Client: The target is an AMP-binding enzyme from Vibrio: NLFISGGENVHCEEIEAVLNQHPHVQMAIVIPVQDSEFGARPVAVIRSEAEWCQAIGDTWCQGKLEKFKWPIMYCLLPDALLDGGIKVSRAAVKAWLAANQTQFTPL

The starting minibinder is: NVMSAEERAEREANAARMQRELMARKAYVREFRREGKRRGLEDEDGYKAELRRLLREYYRMRAELAEAMAELFVDEQRRKAQ

Modelled complex:
């Protein structure tokens, strides 16, 4: 799952692997979201056993990912996607995020 | 398994209300940060504590909206599978 951001190749799996190394992260799915300046930017949908916010994610990514690969936003994975009788997959999360893209923008 | 039309309309209306509230909170947090930077308050304990409180509330509201929208999304997927 590759996308182009600002002319650079970004692999969603690379970012996911880094996030999944965090001891509190139970699941991380990275989705490209359209961006007027860069074409696409990464957004992370996270299941975490502890509180999660942009600052925690940025601190974790420091020294592990080049900055242009850092998720521009973190969303908590809704319980309904886990428990709603559909398979949780990158495709399902991507479709959900795309359908709700205008509501979930960075601060 | 699928929502009735009445239940879905009620949930859509509730999500729309939550979205408006979230956008208002987002604008407030952005302005609070902008003013704090302009006034040189970013290192003040009182400013930092209030910003932390505002951010926690904003993310709670966003998570609640995400949950409501996910319920509607799952209902739509169930409907398509039938």
């Amino acid at each position: 799952n590759l996308f182009i951001s600002g002319g650079e190749n970004v692999h969603c799996e690379e970012i996911e692997a880094v996030l999944n190394q965090h001891p509190h992260v139970q699941m991380a799915i990275v989705i490209p979201v359209q961006d007027s300046e860069f074409g696409a930017r990464p957004v992370a949908v996270i299941r975490s056993e502890a509180e999660w916010c942009q600052a925690i994610g940025d601190t974790w990514c420091q020294g592990k990912l080049e900055k242009f690969k850092w998720p521009i936003m973190y969303c908590l994975l809704p319980d309904a996607l886990l428990d709603g009788g559909i398979k949780v997959s990158r495709a399902a999360v991507k479709a959900w995020l795309a359908a709700n893209q205008t509501q979930f923008t960075p601060l | 398994n699928v929502m009735s039309a009445e239940e879905r309309a009620e949930r859509e209306a509730n999500a729309a209300r939550m979205q408006r509230e979230l956008m208002a909170r987002k604008a407030y947090v952005r302005e609070f940060r902008r003013e704090g930077k302009r006034r040189g308050l970013e290192d003040e304990d009182g400013y930092k504590a209030e910003l932390r409180r505002l951010l926690r509330e904003y993310y709670r509201m966003r998570a609640e909206l995400a949950e409501a929208m996910a319920e509607l999304f799952v209902d739509e997927q169930r409907r398509k599978a039938q």

Consultant: Every verdict on binding here, like every structure, comes from computation rather than measurement.

Client: Are the binder mutations Q19->S and A70->W favourable?

Consultant: No, they are predicted to be very unfavourable. At the start, Q19 in the first helix hydrogen-bonds to target Q103, and A70 in the second nestles against target P78, L81 and W96. The variant has no reliable placement. Tryptophan may overfill alanine's space, though neither mutation is tested alone. The starting design remains our template.

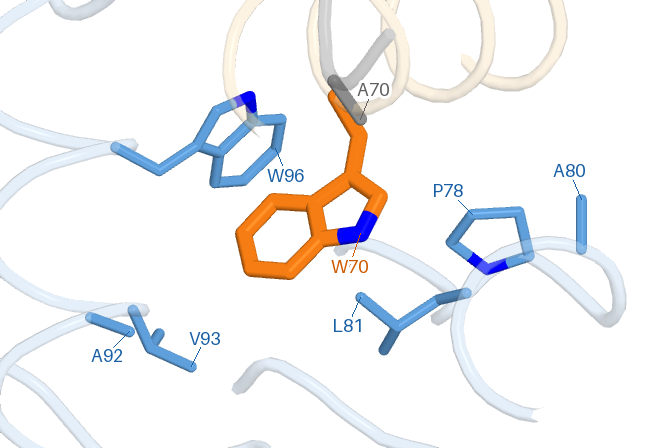
Binder A70->W, with the old side chain gray, the new one orange, and target residues including P78, L81 and W96 blue. Each close-up shows one of several predicted models, with close polar atoms joined by dashes; the text counts only contacts that most of the models share.

Client: Is the binder worse after R56->K and E67->D?

Consultant: Yes, it is predicted to bind worse, so the template stays. Lysine loses R56's salt bridge to target E51. Aspartate keeps a hydrogen bond to the backbone of target D79, but loses the one to A80 and the packing against P78 and D79. Both charges are preserved, which suggests that reach matters.

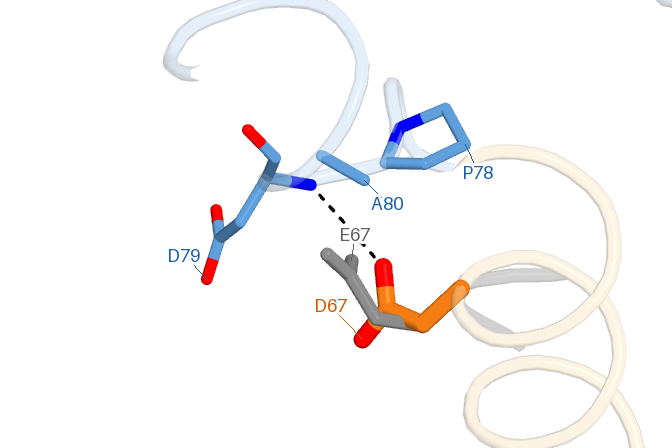
Binder E67->D beside target P78, D79 and A80.

Client: Do Q19->S, M23->Q and R62->Q strengthen, weaken or preserve binding?

Consultant: They strengthen it, by this prediction, and the variant becomes the template. S19 only grazes target Q103, and position 23 stays peripheral. Q62 still rests on target F104, but gives up arginine's contacts with M73 and the Y74 backbone. These losses do not explain the gain.

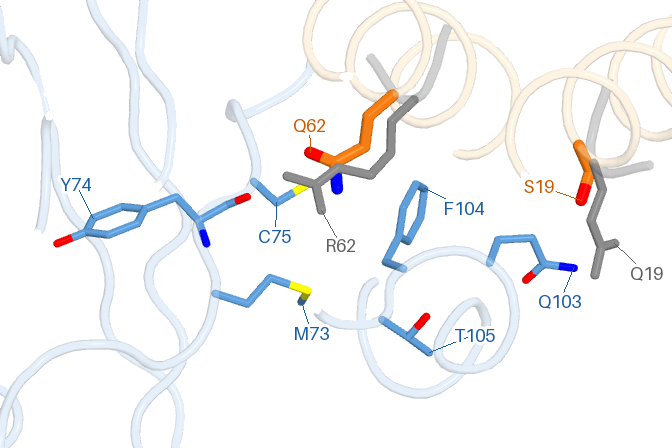
Binder R62->Q and Q19->S near target M73, Y74, Q103 and F104.

Client: I need something at least as good as that template. Does a variant with E67->D, Q77->H and R78->E clear the bar?

Consultant: No, its predicted binding falls far short. In the template, E67 hydrogen-bonds to the target backbone at D79 and A80, R78 does so at G84, and Q77 skims target I86. No dependable complex emerges afterwards. Glutamate cannot donate arginine's hydrogen bond, which may compound the shortening at 67.

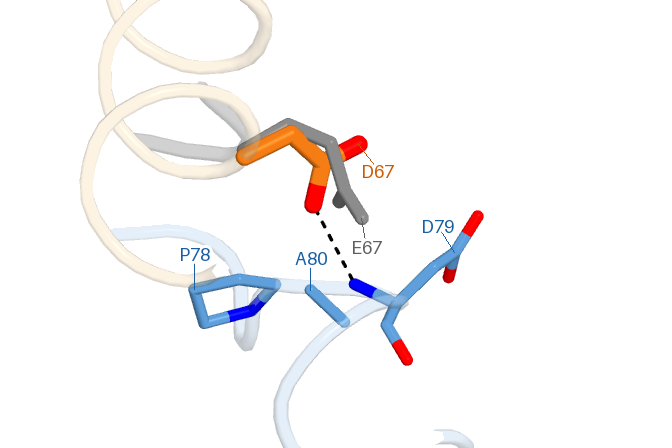
Binder E67->D with target P78, D79 and A80.

Client: Does a variant with Y58->A, A66->F and R78->Q bind less well?

Consultant: Yes, less well in the prediction. A58 still touches target L107, Q78 keeps the bond to target G84, and F66 adds target C75 to W96 and F104. However, binder K26, R56 and Q62 each lose a contact, so the changed bulk may shift how the helices sit.

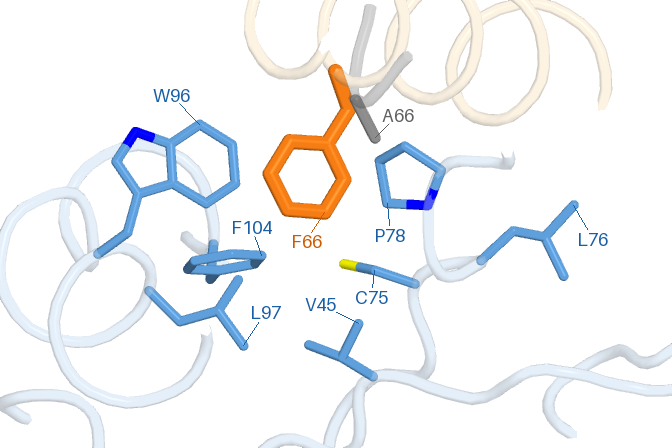
Binder A66->F among target C75, W96 and F104.

Client: Tighter or looser after Y59->T, Q62->F and A70->I?

Consultant: Much looser, as modelled. The template sets Y59 against target C53 and L107, Q62 against target F104, and A70 against target P78, L81 and W96. The variant's position is uncertain. As with tryptophan, crowding at 70 is plausible but unproven.

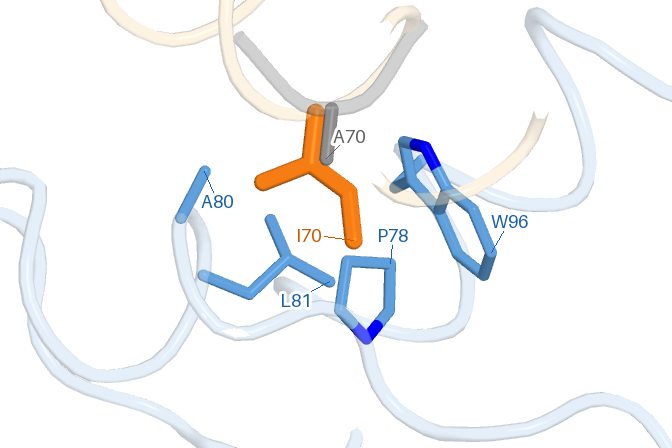
Binder A70->I, overlaid on the template's pose, near target P78, L81 and W96.

Client: Are F73->L and R78->E favourable mutations?

Consultant: No, the prediction is strongly unfavourable. The template's F73 lies on a nonpolar patch around target W96, and R78 bonds to the backbone of target G84. The variant finds no convincing fit. A smaller side chain and a reversed charge could undermine both holds.

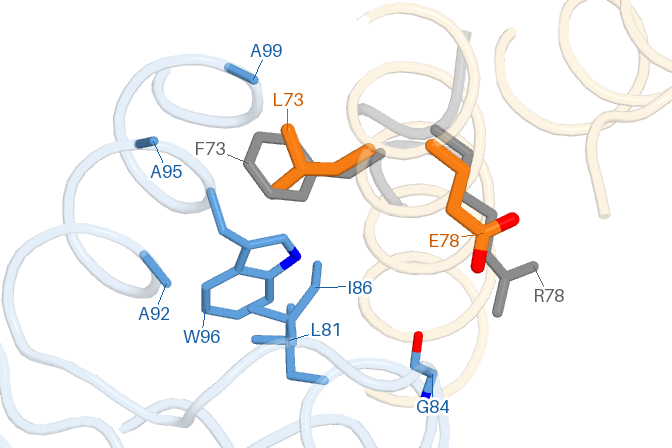
Binder F73->L and R78->E near target L81, G84, A95 and W96.

Client: Is the binder worse with A66->E, E67->W and M69->Y?

Consultant: Yes, it is expected to bind far worse. Beforehand, A66 touches target W96 and F104, E67 grips the target's D79 loop, and M69 meets target N100. The new contacts cannot be trusted, but placing a charge against aromatic rings and removing glutamate's hydrogen bonds could both be costly.

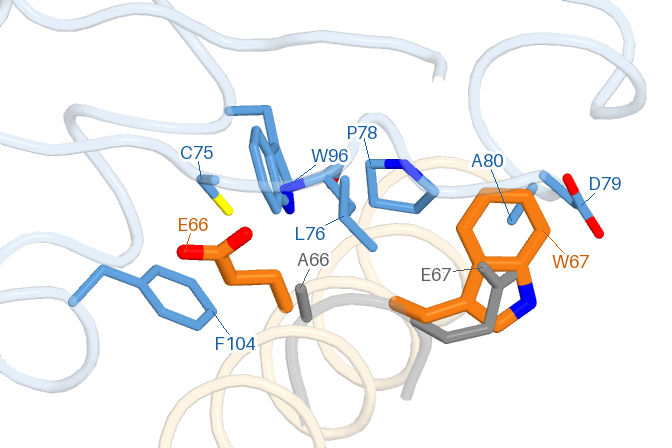
Binder E67->W and A66->E, overlaid on the template's pose, near target D79, W96 and F104.

Client: What is your best estimate for L65->V and E71->V?

Consultant: Predicted binding is roughly preserved, and the template is unchanged. V65 keeps leucine's contact with target F104 but drops Q103, while position 71 hardly reaches target A80 either way. The lost packing seems dispensable.

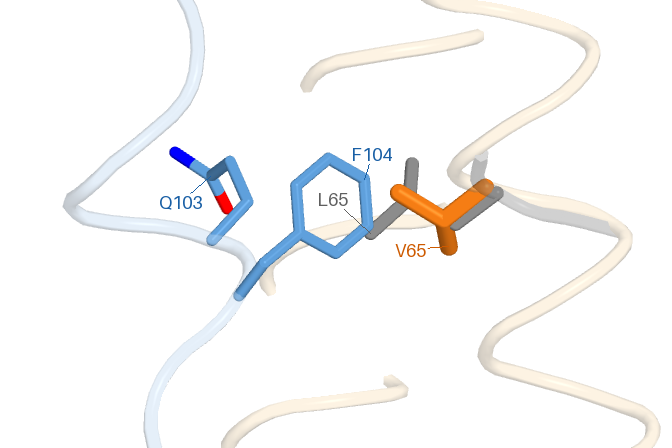
Binder L65->V beside target Q103 and F104.

Client: Does a variant with A66->M and M69->L at least match the template?

Consultant: Yes, it surpasses it in predicted binding and becomes the new template. M66 keeps alanine's contacts with target W96 and F104, L69 stays against target N100, and both now reach target Q103. Flexible methionine may fill space beside the rings while compact leucine fits against the target helix.

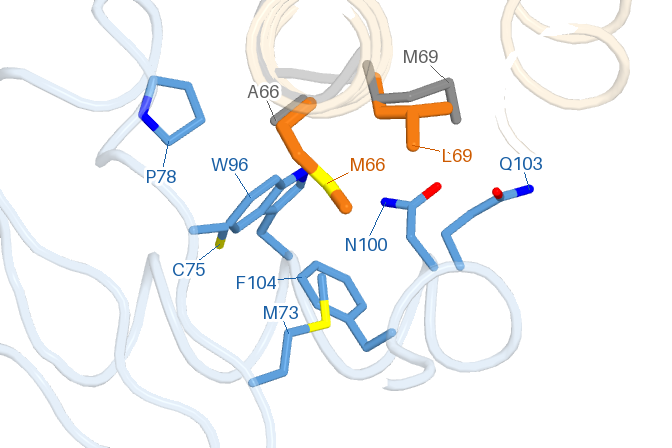
Binder A66->M and M69->L among target W96, N100, Q103 and F104.

Client: Does it bind less well with the reversions S19->Q and L69->M?

Consultant: Yes, less well, as computed. Either residue at 19 hydrogen-bonds to target Q103. M69 trades target N100 and Q103 for W96, and binder K26 and R30 lose hydrogen bonds to the target's T105 and P106 stretch. New bonds to target L107 apparently do not compensate.

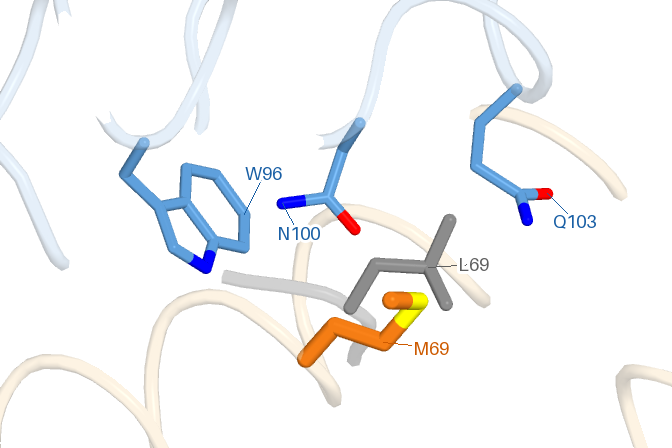
Binder L69->M near target W96, N100 and Q103.

Client: Tighter or looser with A63->S, L65->F and E67->Q?

Consultant: Far looser, by prediction. Position 63 still just brushes target L76, and F65 gains packing against target Q103. Q67 keeps the backbone bond to target D79 but loses the A80 bond and its packing on the loop. Glutamate's fit may be worth more than relieving its repulsion with target D79.

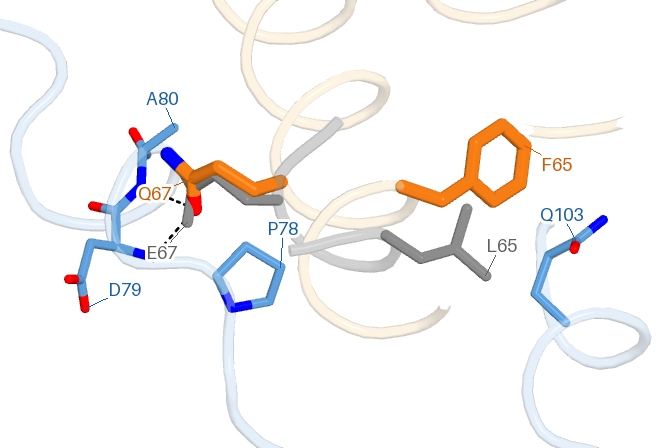
Binder E67->Q and L65->F near target P78, D79, A80 and Q103.

Client: Is combining S19->Q with L65->Y favourable?

Consultant: No, it is modelled as highly unfavourable. Q19 loses serine's hydrogen bond to target Q103, while Y65 presses against that residue, which leucine only grazes. Both variants with a ring at 65 fare badly and lose binder Q62's contact with target M73, so bulk there may disturb the fit.

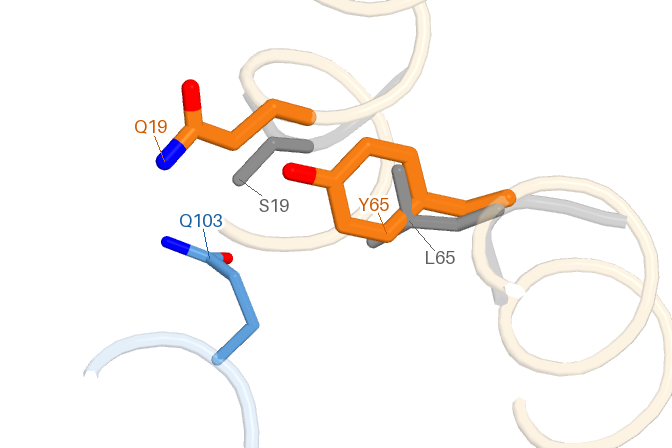
Binder S19->Q and L65->Y around target Q103.

Client: Is the binder worse after E31->Q and L69->M?

Consultant: Yes, predicted binding is worse. Position 31 makes no lasting target contact in either form, while M69 again leaves target N100 and Q103 for W96. Binder S19 and K26 also lose hydrogen bonds. This points to position 69, although an indirect effect from 31 remains possible.

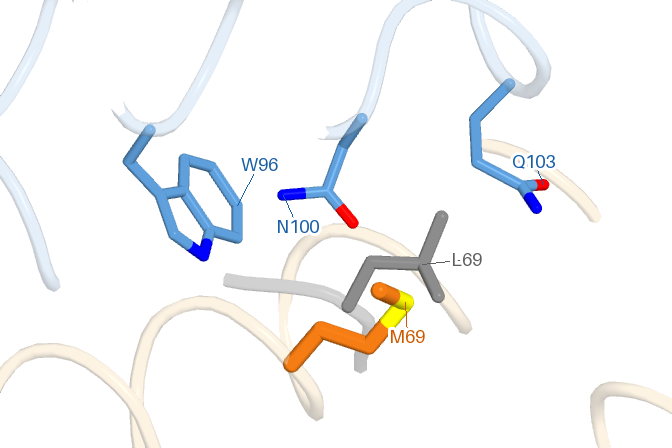
Binder L69->M beside target W96, N100 and Q103.

Client: Would you expect R33->M with L69->M to strengthen, weaken or preserve binding?

Consultant: I expect them to weaken it greatly. M33 settles against target L107, which arginine scarcely meets. M69 touches target W96 and N100 but not Q103. As in both other reversions at 69, binder K26 loses its bonds to target T105 and P106. The contacts do not explain why this drop is larger.

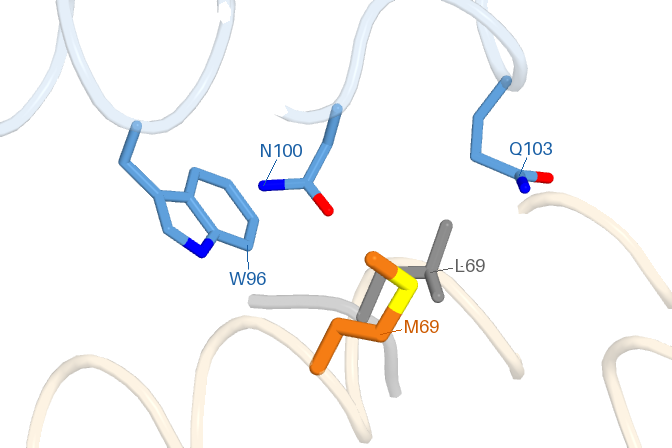
Binder L69->M with target W96, N100 and Q103.

Client: Does a variant with Y59->Q and F73->Y clear the template's bar?

Consultant: No, it is predicted to fall far short. Q59 retains little of tyrosine's contact with target C53. Y73 keeps target W96 and gains L81, but leaves A95 and A99. Its hydroxyl may suit that nonpolar patch poorly, though losing the ring at 59 could matter too.

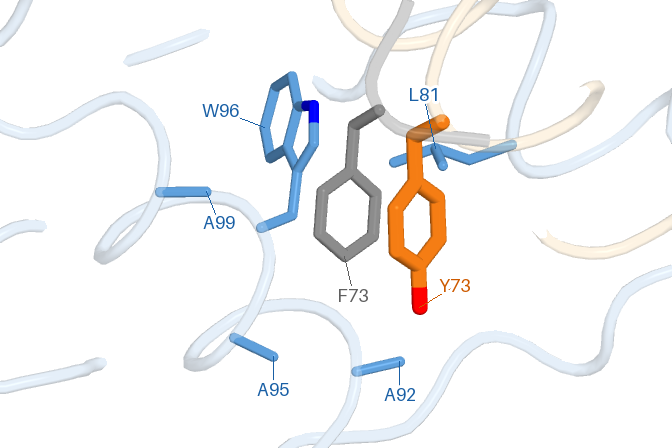
Binder F73->Y among target L81, A95, W96 and A99.

Client: Which design is best overall?

Consultant: The one carrying Q19->S, M23->Q, R62->Q, A66->M and M69->L. It has a confidently modelled interface and is predicted to bind far better than the start: NVMSAEERAEREANAARMSRELQARKAYVREFRREGKRRGLEDEDGYKAELRRLLREYYRMQAELMEALAELFVDEQRRKAQ

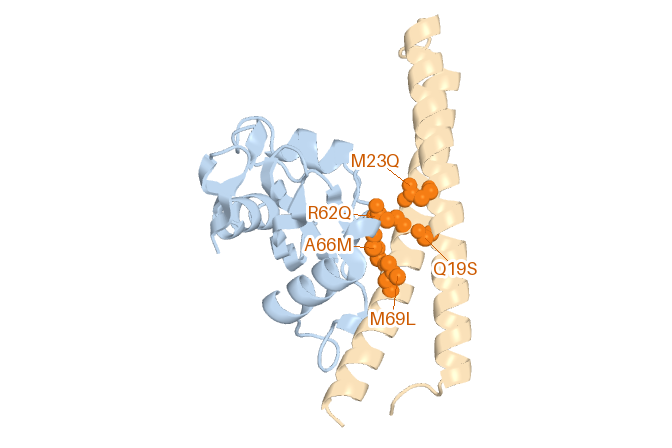
The whole final complex, with the target pale blue, the binder pale orange, and side chains that differ from the start as orange spheres.

Client: What does this target want from a binder?

Consultant: The predictions favour a nonpolar face on the second helix, centred on target W96: methionine at 66, leucine at 69, a small alanine at 70 and phenylalanine at 73. Around it, they favour polar side chains with enough reach, namely E67 for the backbone of target D79 and A80, and R56 for target E51. On the first helix, S19 bonds to target Q103, while K26 and R30 hold the target's T105 to L107 tail, supported by binder V29 and Y58.

They disfavour bulk at 70, rings at 65, shorter side chains at 56 and 67, glutamate at 66 or 78, a return to methionine at 69, and replacing Y59, E67 or F73. Every variant combines mutations, so these preferences for single positions remain inferences.